Researcher: The target is a DUF6950 domain-containing protein from Rhodobacterales, possibly just one domain of it.

Target sequence: MGGLMQDRGALLLAYLRGVRLRWSGFRPGRMDCANFAGGWHRLLTGQDVRARLGVRYSSLAEGKRVLRDKGYADLAALAASVMPEVQPADAALGDIAALRETGELALGIIGGPQIHVLTLQGLSVVSRCKAERVFRP

The starting design is a 73-residue minibinder: MTVEEFKRELESIPAEDLKAFRRLLRRLKAEAESIERGDGGESDDAVMDRFLEVMRLIYLTRKKIRAGERAQQ

Here is the predicted structure of the unmutated complex.
């Protein structure tokens, strides 16, 4: 039991390093917070959530329209469609968190006391207390 | 070595052969490091897709090792 959590932690550190090394700027539809969380989800489950959207996007405004056209009110609704939701108090390392920064919903990855979030300035962290909803991949 | 070759190798290892899983894990980690250095010359999207596939194989191989370790306890 403990070995799987240690494995998940080591795996998350390696994933974050890979994202950091591949960072060449925030690129909606390619390197954004949704694809950051989606890559982690795909790594753990083998499922490519982009198939649910059916189309690519190249701006944040377009991404929001694609979500709404497919019936998702926001990124949290998309996450709920592919992952079980857990209470924020039960969040564990590797869970995907929905949170708001400046009023906009984003997805991040729980890494302990922090949430890892891909922002316009790159990979950053915020307190896990900012998680509004949590999903388990 | 291709992702498909790694995948076939993982699928071919008997569940009790922890030594083979550990050797595969070392090779997968080396492949991930090679991808990080940019040795392949692929587009950014292709590089990221390949990276994710290798990382998933690392994850699955670790699970096989953990399962085998539990069976030997």

Where does it sit?

Modeller: On a mostly helical site, where the target's Leu11, Ala14, Tyr15, Leu43 and Leu44 form a hydrophobic patch bordered by Asp7 and several arginines. The binder's third helix, which holds the changes unless noted, covers it with help from the second. All structures and outcomes here are computed predictions, with no experimental check.

Researcher: What does Tyr59→Arg do to the starting binder?

Modeller: It is predicted to bind worse. Tyr59 rests against target Leu11 and Leu44, whereas arginine meets target Ala10 instead, and the pose shifts. A charged group probably covers those leucines poorly. The start remains the parent, the design on which the next variant builds.

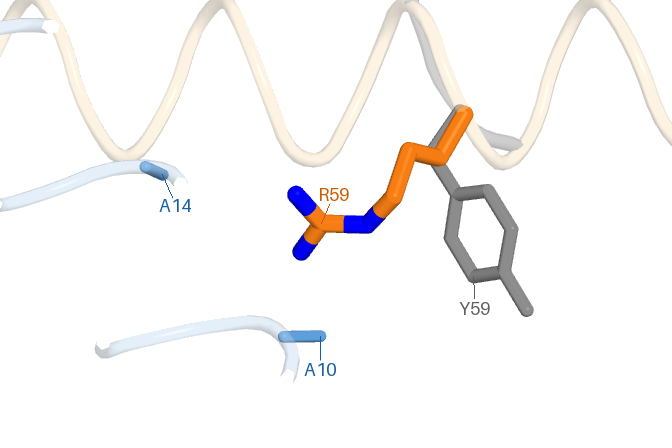
Tyr59→Arg near target Ala10 and Ala14, with the old binder laid onto the new pose (old side chain gray, new orange, target residues blue). The close-ups each come from a single predicted structure, whose polar contacts are dashed; the text counts only contacts that most of the models share.

Researcher: And Arg56→Leu together with Tyr59→Leu?

Modeller: A large predicted loss. The parent's Arg56 hydrogen-bonds to the backbone of target Leu43 and Leu44, which a leucine side chain cannot do. That may matter, but the variant has no reliable placement, and the two changes are not separated here.

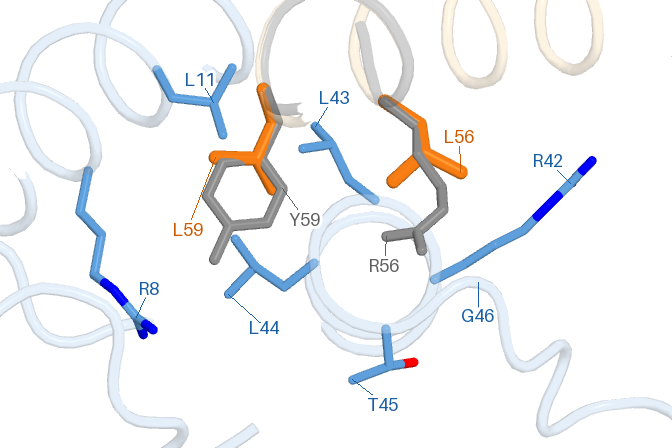
Arg56→Leu and Tyr59→Leu laid onto the parent's pose, near target Leu11, Leu43 and Leu44.

Researcher: What about Arg66→Ser?

Modeller: That is predicted to be neutral. Arg66 touches target Gly3 and forms a salt bridge with target Asp7, while serine makes no lasting contact. This bridge seems dispensable, and the parent stays.

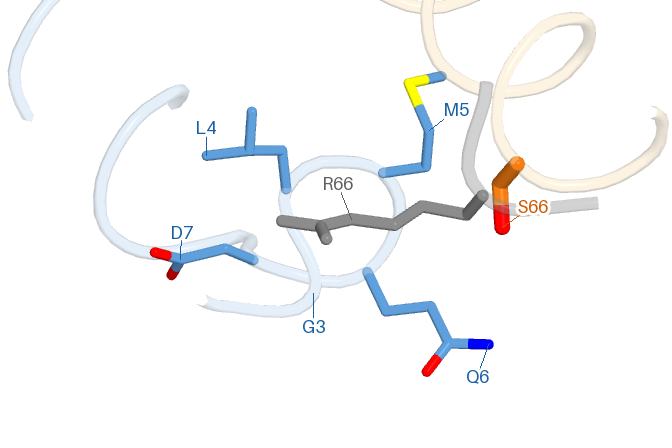
Arg66→Ser beside the target stretch from Gly3 to Asp7.

Researcher: How does Met55→Ile fare?

Modeller: It is inferior by the score. Isoleucine keeps methionine's contacts with target Leu11, Ala14 and Leu43 and adds Tyr15, but among other shifts, binder Leu52 leaves target Gly39 and Arg42. Branching next to the backbone may fit awkwardly here.

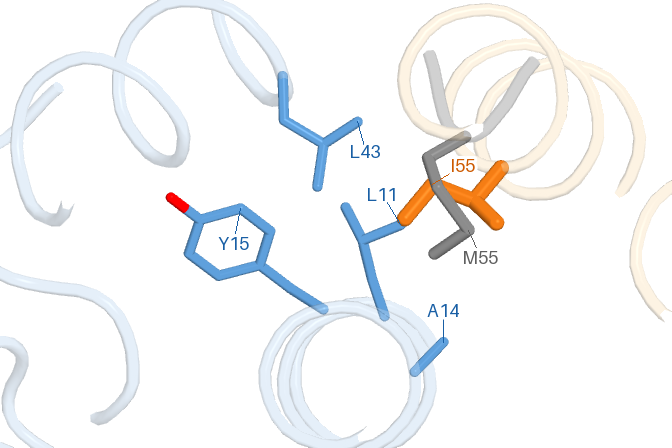
Met55→Ile among target Leu11, Ala14, Tyr15 and Leu43.

Researcher: What happens with Tyr59→Glu?

Modeller: The variant is predicted to bind far worse, and its position on the target is uncertain. Plausibly, a carboxylate is costly to strip of water where the ring covered target Leu11 and Leu44, and nearby target Asp7 may repel it.

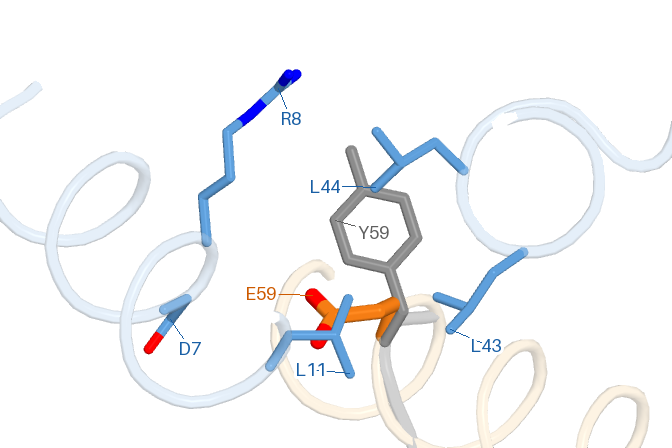
Tyr59→Glu laid onto the parent's pose, near target Asp7, Leu11 and Leu44.

Researcher: And Leu52→His?

Modeller: It is predicted to be strongly deleterious, leaving no trustworthy pose. Leu52 nestles against target Tyr15, Gly39 and Arg42, a space that probably suits an aliphatic side chain better than a flat, polar ring.

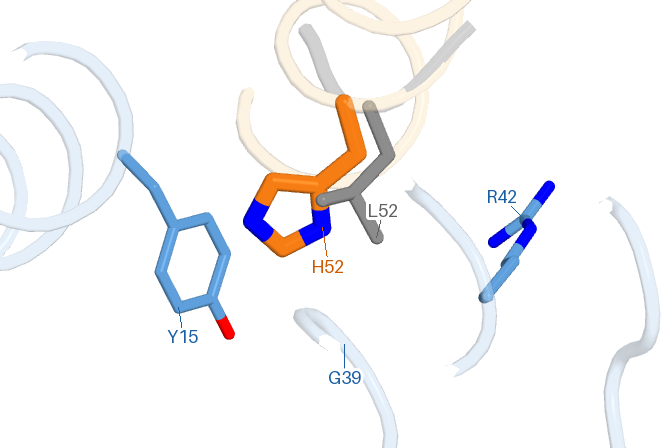
Leu52→His with target Tyr15, Gly39 and Arg42.

Researcher: What about Met55→Leu?

Modeller: A predicted gain, and this variant becomes the parent. Leucine retains target Leu11, Ala14 and Leu43 and adds Tyr15, while binder Met48 now meets target Tyr15 and Gly18. Isoleucine at 55 reaches the same residues as leucine, so those contacts alone don't explain the gain. Leucine's shape or greater helix preference may.

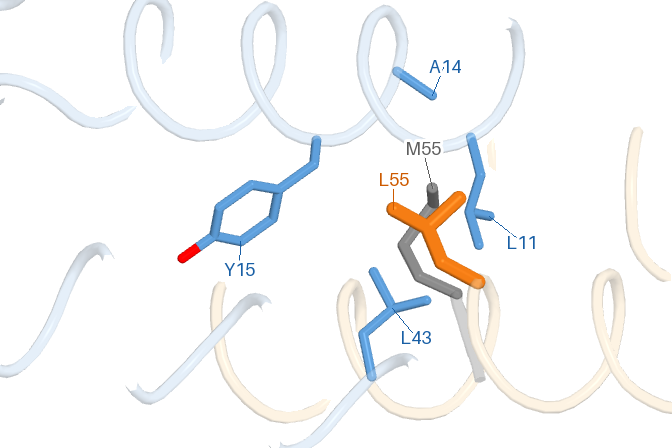
Met55→Leu among target Leu11, Ala14, Tyr15 and Leu43.

Researcher: On that parent, what does Leu52→Ile do?

Modeller: It is predicted to bind far better and is carried forward. Leu52 here touches only target Tyr15 and Gly39, whereas isoleucine also reaches Arg42 and Leu43. The two side chains are the same size, so the position of the branch probably makes for a closer fit.

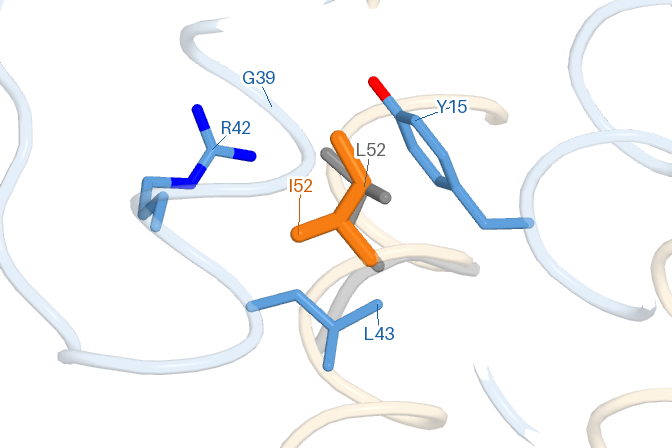
Leu52→Ile with target Tyr15, Gly39, Arg42 and Leu43.

Researcher: And Val47→Ala with Tyr59→Leu?

Modeller: The pair is superior by the score, and both enter the parent. Ala47 still touches target Arg22, and Leu59 covers target Leu11 and Leu44 as tyrosine did. Binder Asp44 gains a salt bridge to target Arg22, and binder Met48 reaches target Trp23. Neither change can be credited alone, but Leu59 is evidently tolerated, which points to Arg56→Leu as the likelier cause of the earlier paired loss.

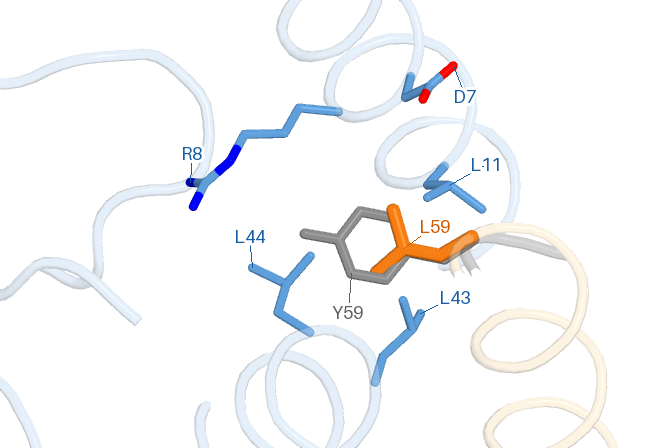
Tyr59→Leu near target Leu11, Leu43 and Leu44.

Researcher: How about Asp44→Glu with Arg56→His?

Modeller: They are about level by the score, so the parent stands. Glu44 preserves the salt bridge to target Arg22. His56 lies against target Leu43, Thr45 and Gly46 like arginine, though of the parent's backbone hydrogen bonds to target Leu43, Leu44 and Thr45, it keeps only that to Leu43.

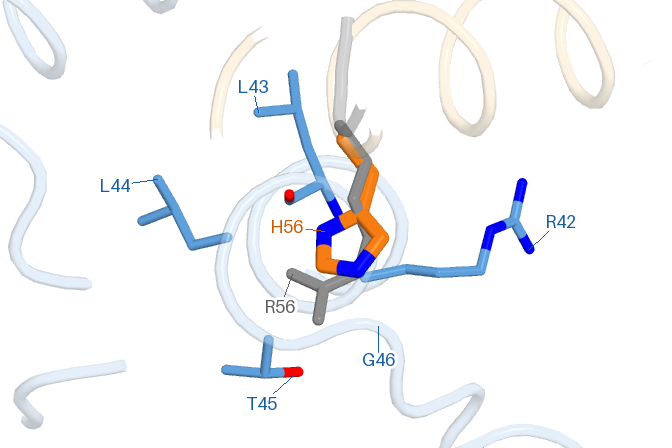
Arg56→His beside the target stretch from Arg42 to Gly46.

Researcher: And Arg56→Val?

Modeller: This brings a large predicted loss. Valine touches only target Leu43 and makes none of those hydrogen bonds. Binder Leu55 also loses target Leu11, and binder Leu59 loses target Leu44. A target helix ends here, and its exposed carbonyls probably favor a donor such as arginine or histidine over valine or leucine.

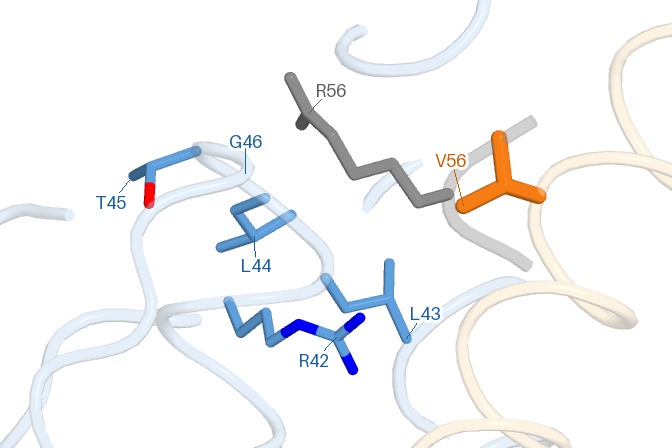
Arg56→Val beside the target stretch from Arg42 to Gly46.

Researcher: What does Ile58→Val do?

Modeller: Predicted binding is essentially unchanged. Isoleucine only grazes target Leu11 and valine settles against it, but that contact seems to add little. The parent keeps Ile58.

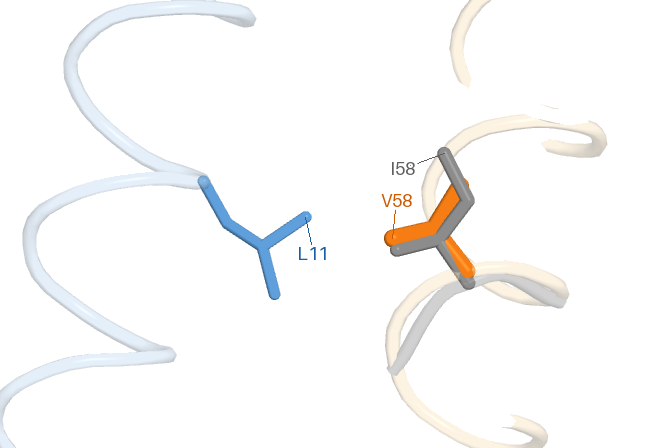
Ile58→Val next to target Leu11.

Researcher: And Leu59→Ile?

Modeller: It is predicted to be deleterious. Isoleucine keeps target Leu11 but trades Leu44 for Leu43. Binder Leu55 loses target Ala14, and binder Arg56 no longer packs against target Leu43, so the different branching may disturb its neighbours' fit.

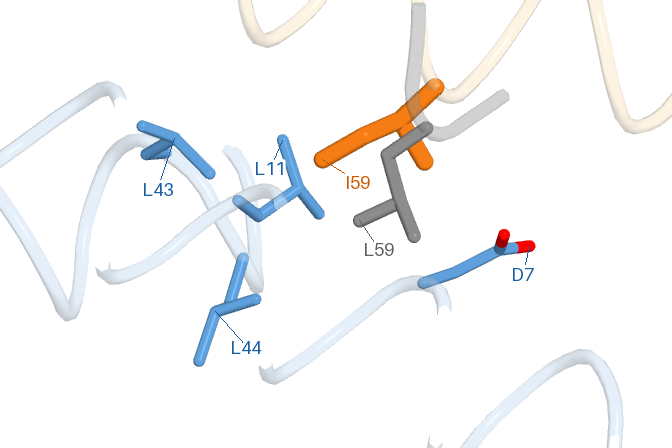
Leu59→Ile near target Asp7, Leu11, Leu43 and Leu44.

Researcher: What about Glu36→Ala, in the second helix, with Ile58→Val?

Modeller: Together they are predicted to be neutral, and neither is kept. Glu36 lies against target Arg17 and Leu21 and pairs with the arginine's charge, whereas alanine only brushes the surface. Binder Glu33 takes over that salt bridge, which may compensate. Val58 again meets target Leu11.

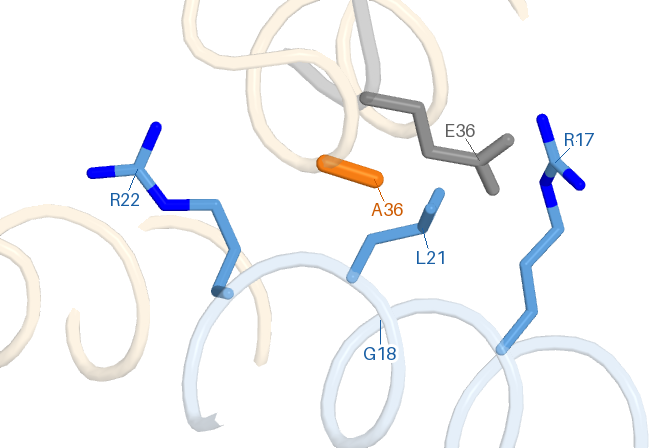
Glu36→Ala near target Arg17, Gly18, Leu21 and Arg22.

Researcher: How does Asp49→Glu fare?

Modeller: It roughly ties with the parent by the score and is not adopted. Aspartate forms a salt bridge with target Arg42, and the longer glutamate also reaches Arg50. The extra bridge may be worth little because water competes for surface charges.

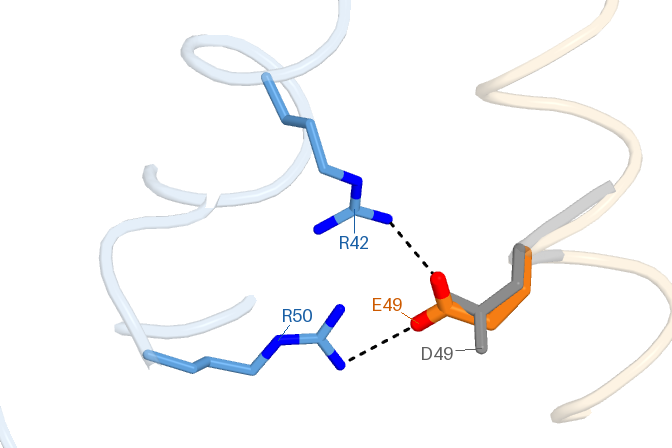
Asp49→Glu with target Arg42 and Arg50.

Researcher: And Leu59→Gln with Arg66→Gln?

Modeller: That variant is predicted to bind worse. Gln59 keeps target Leu11 but loses Leu44, Gln66 gives up target Gly3 and Asp7, and binder Leu55 loses target Leu11. Since serine at 66 is neutral in an earlier parent, polarity at 59 is the likelier cause, though it is not isolated.

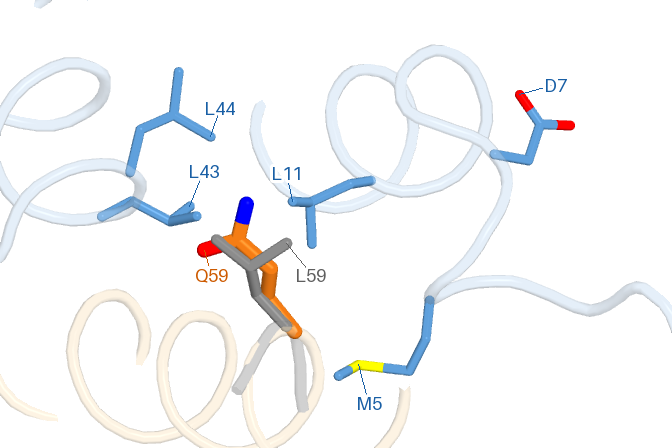
Leu59→Gln near target Asp7, Leu11, Leu43 and Leu44.

Researcher: Which design is best overall?

Modeller: The one carrying Val47→Ala, Leu52→Ile, Met55→Leu and Tyr59→Leu. It is far superior to the start by the score, with a confidently predicted interface.

Its sequence: MTVEEFKRELESIPAEDLKAFRRLLRRLKAEAESIERGDGGESDDAAMDRFIEVLRLILLTRKKIRAGERAQQ

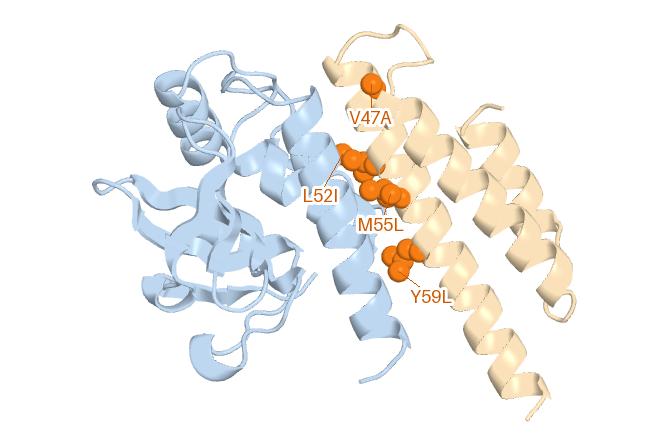
The whole final complex, with the target pale blue, the binder pale orange and side chains that differ from the start as orange spheres.

Researcher: So what does this target want from a binder?

Modeller: The predictions favor a hydrophobic helix face of particular shape: binder Ile52 against target Tyr15, Gly39, Arg42 and Leu43, binder Leu55 amid target Leu11, Ala14, Tyr15 and Leu43, and leucine, or perhaps tyrosine, at binder position 59 over target Leu11 and Leu44. At binder position 56 they favor a hydrogen-bond donor to the target backbone, with histidine apparently able to stand in for arginine.

Around this core, acidic binder residues face the target's arginines, and the changes tried at binder positions 36, 44, 49, 58 and 66 appear to matter little. The predictions argue against histidine at 52, isoleucine at 55 or 59, an aliphatic side chain at 56, and a charge or probably glutamine at 59.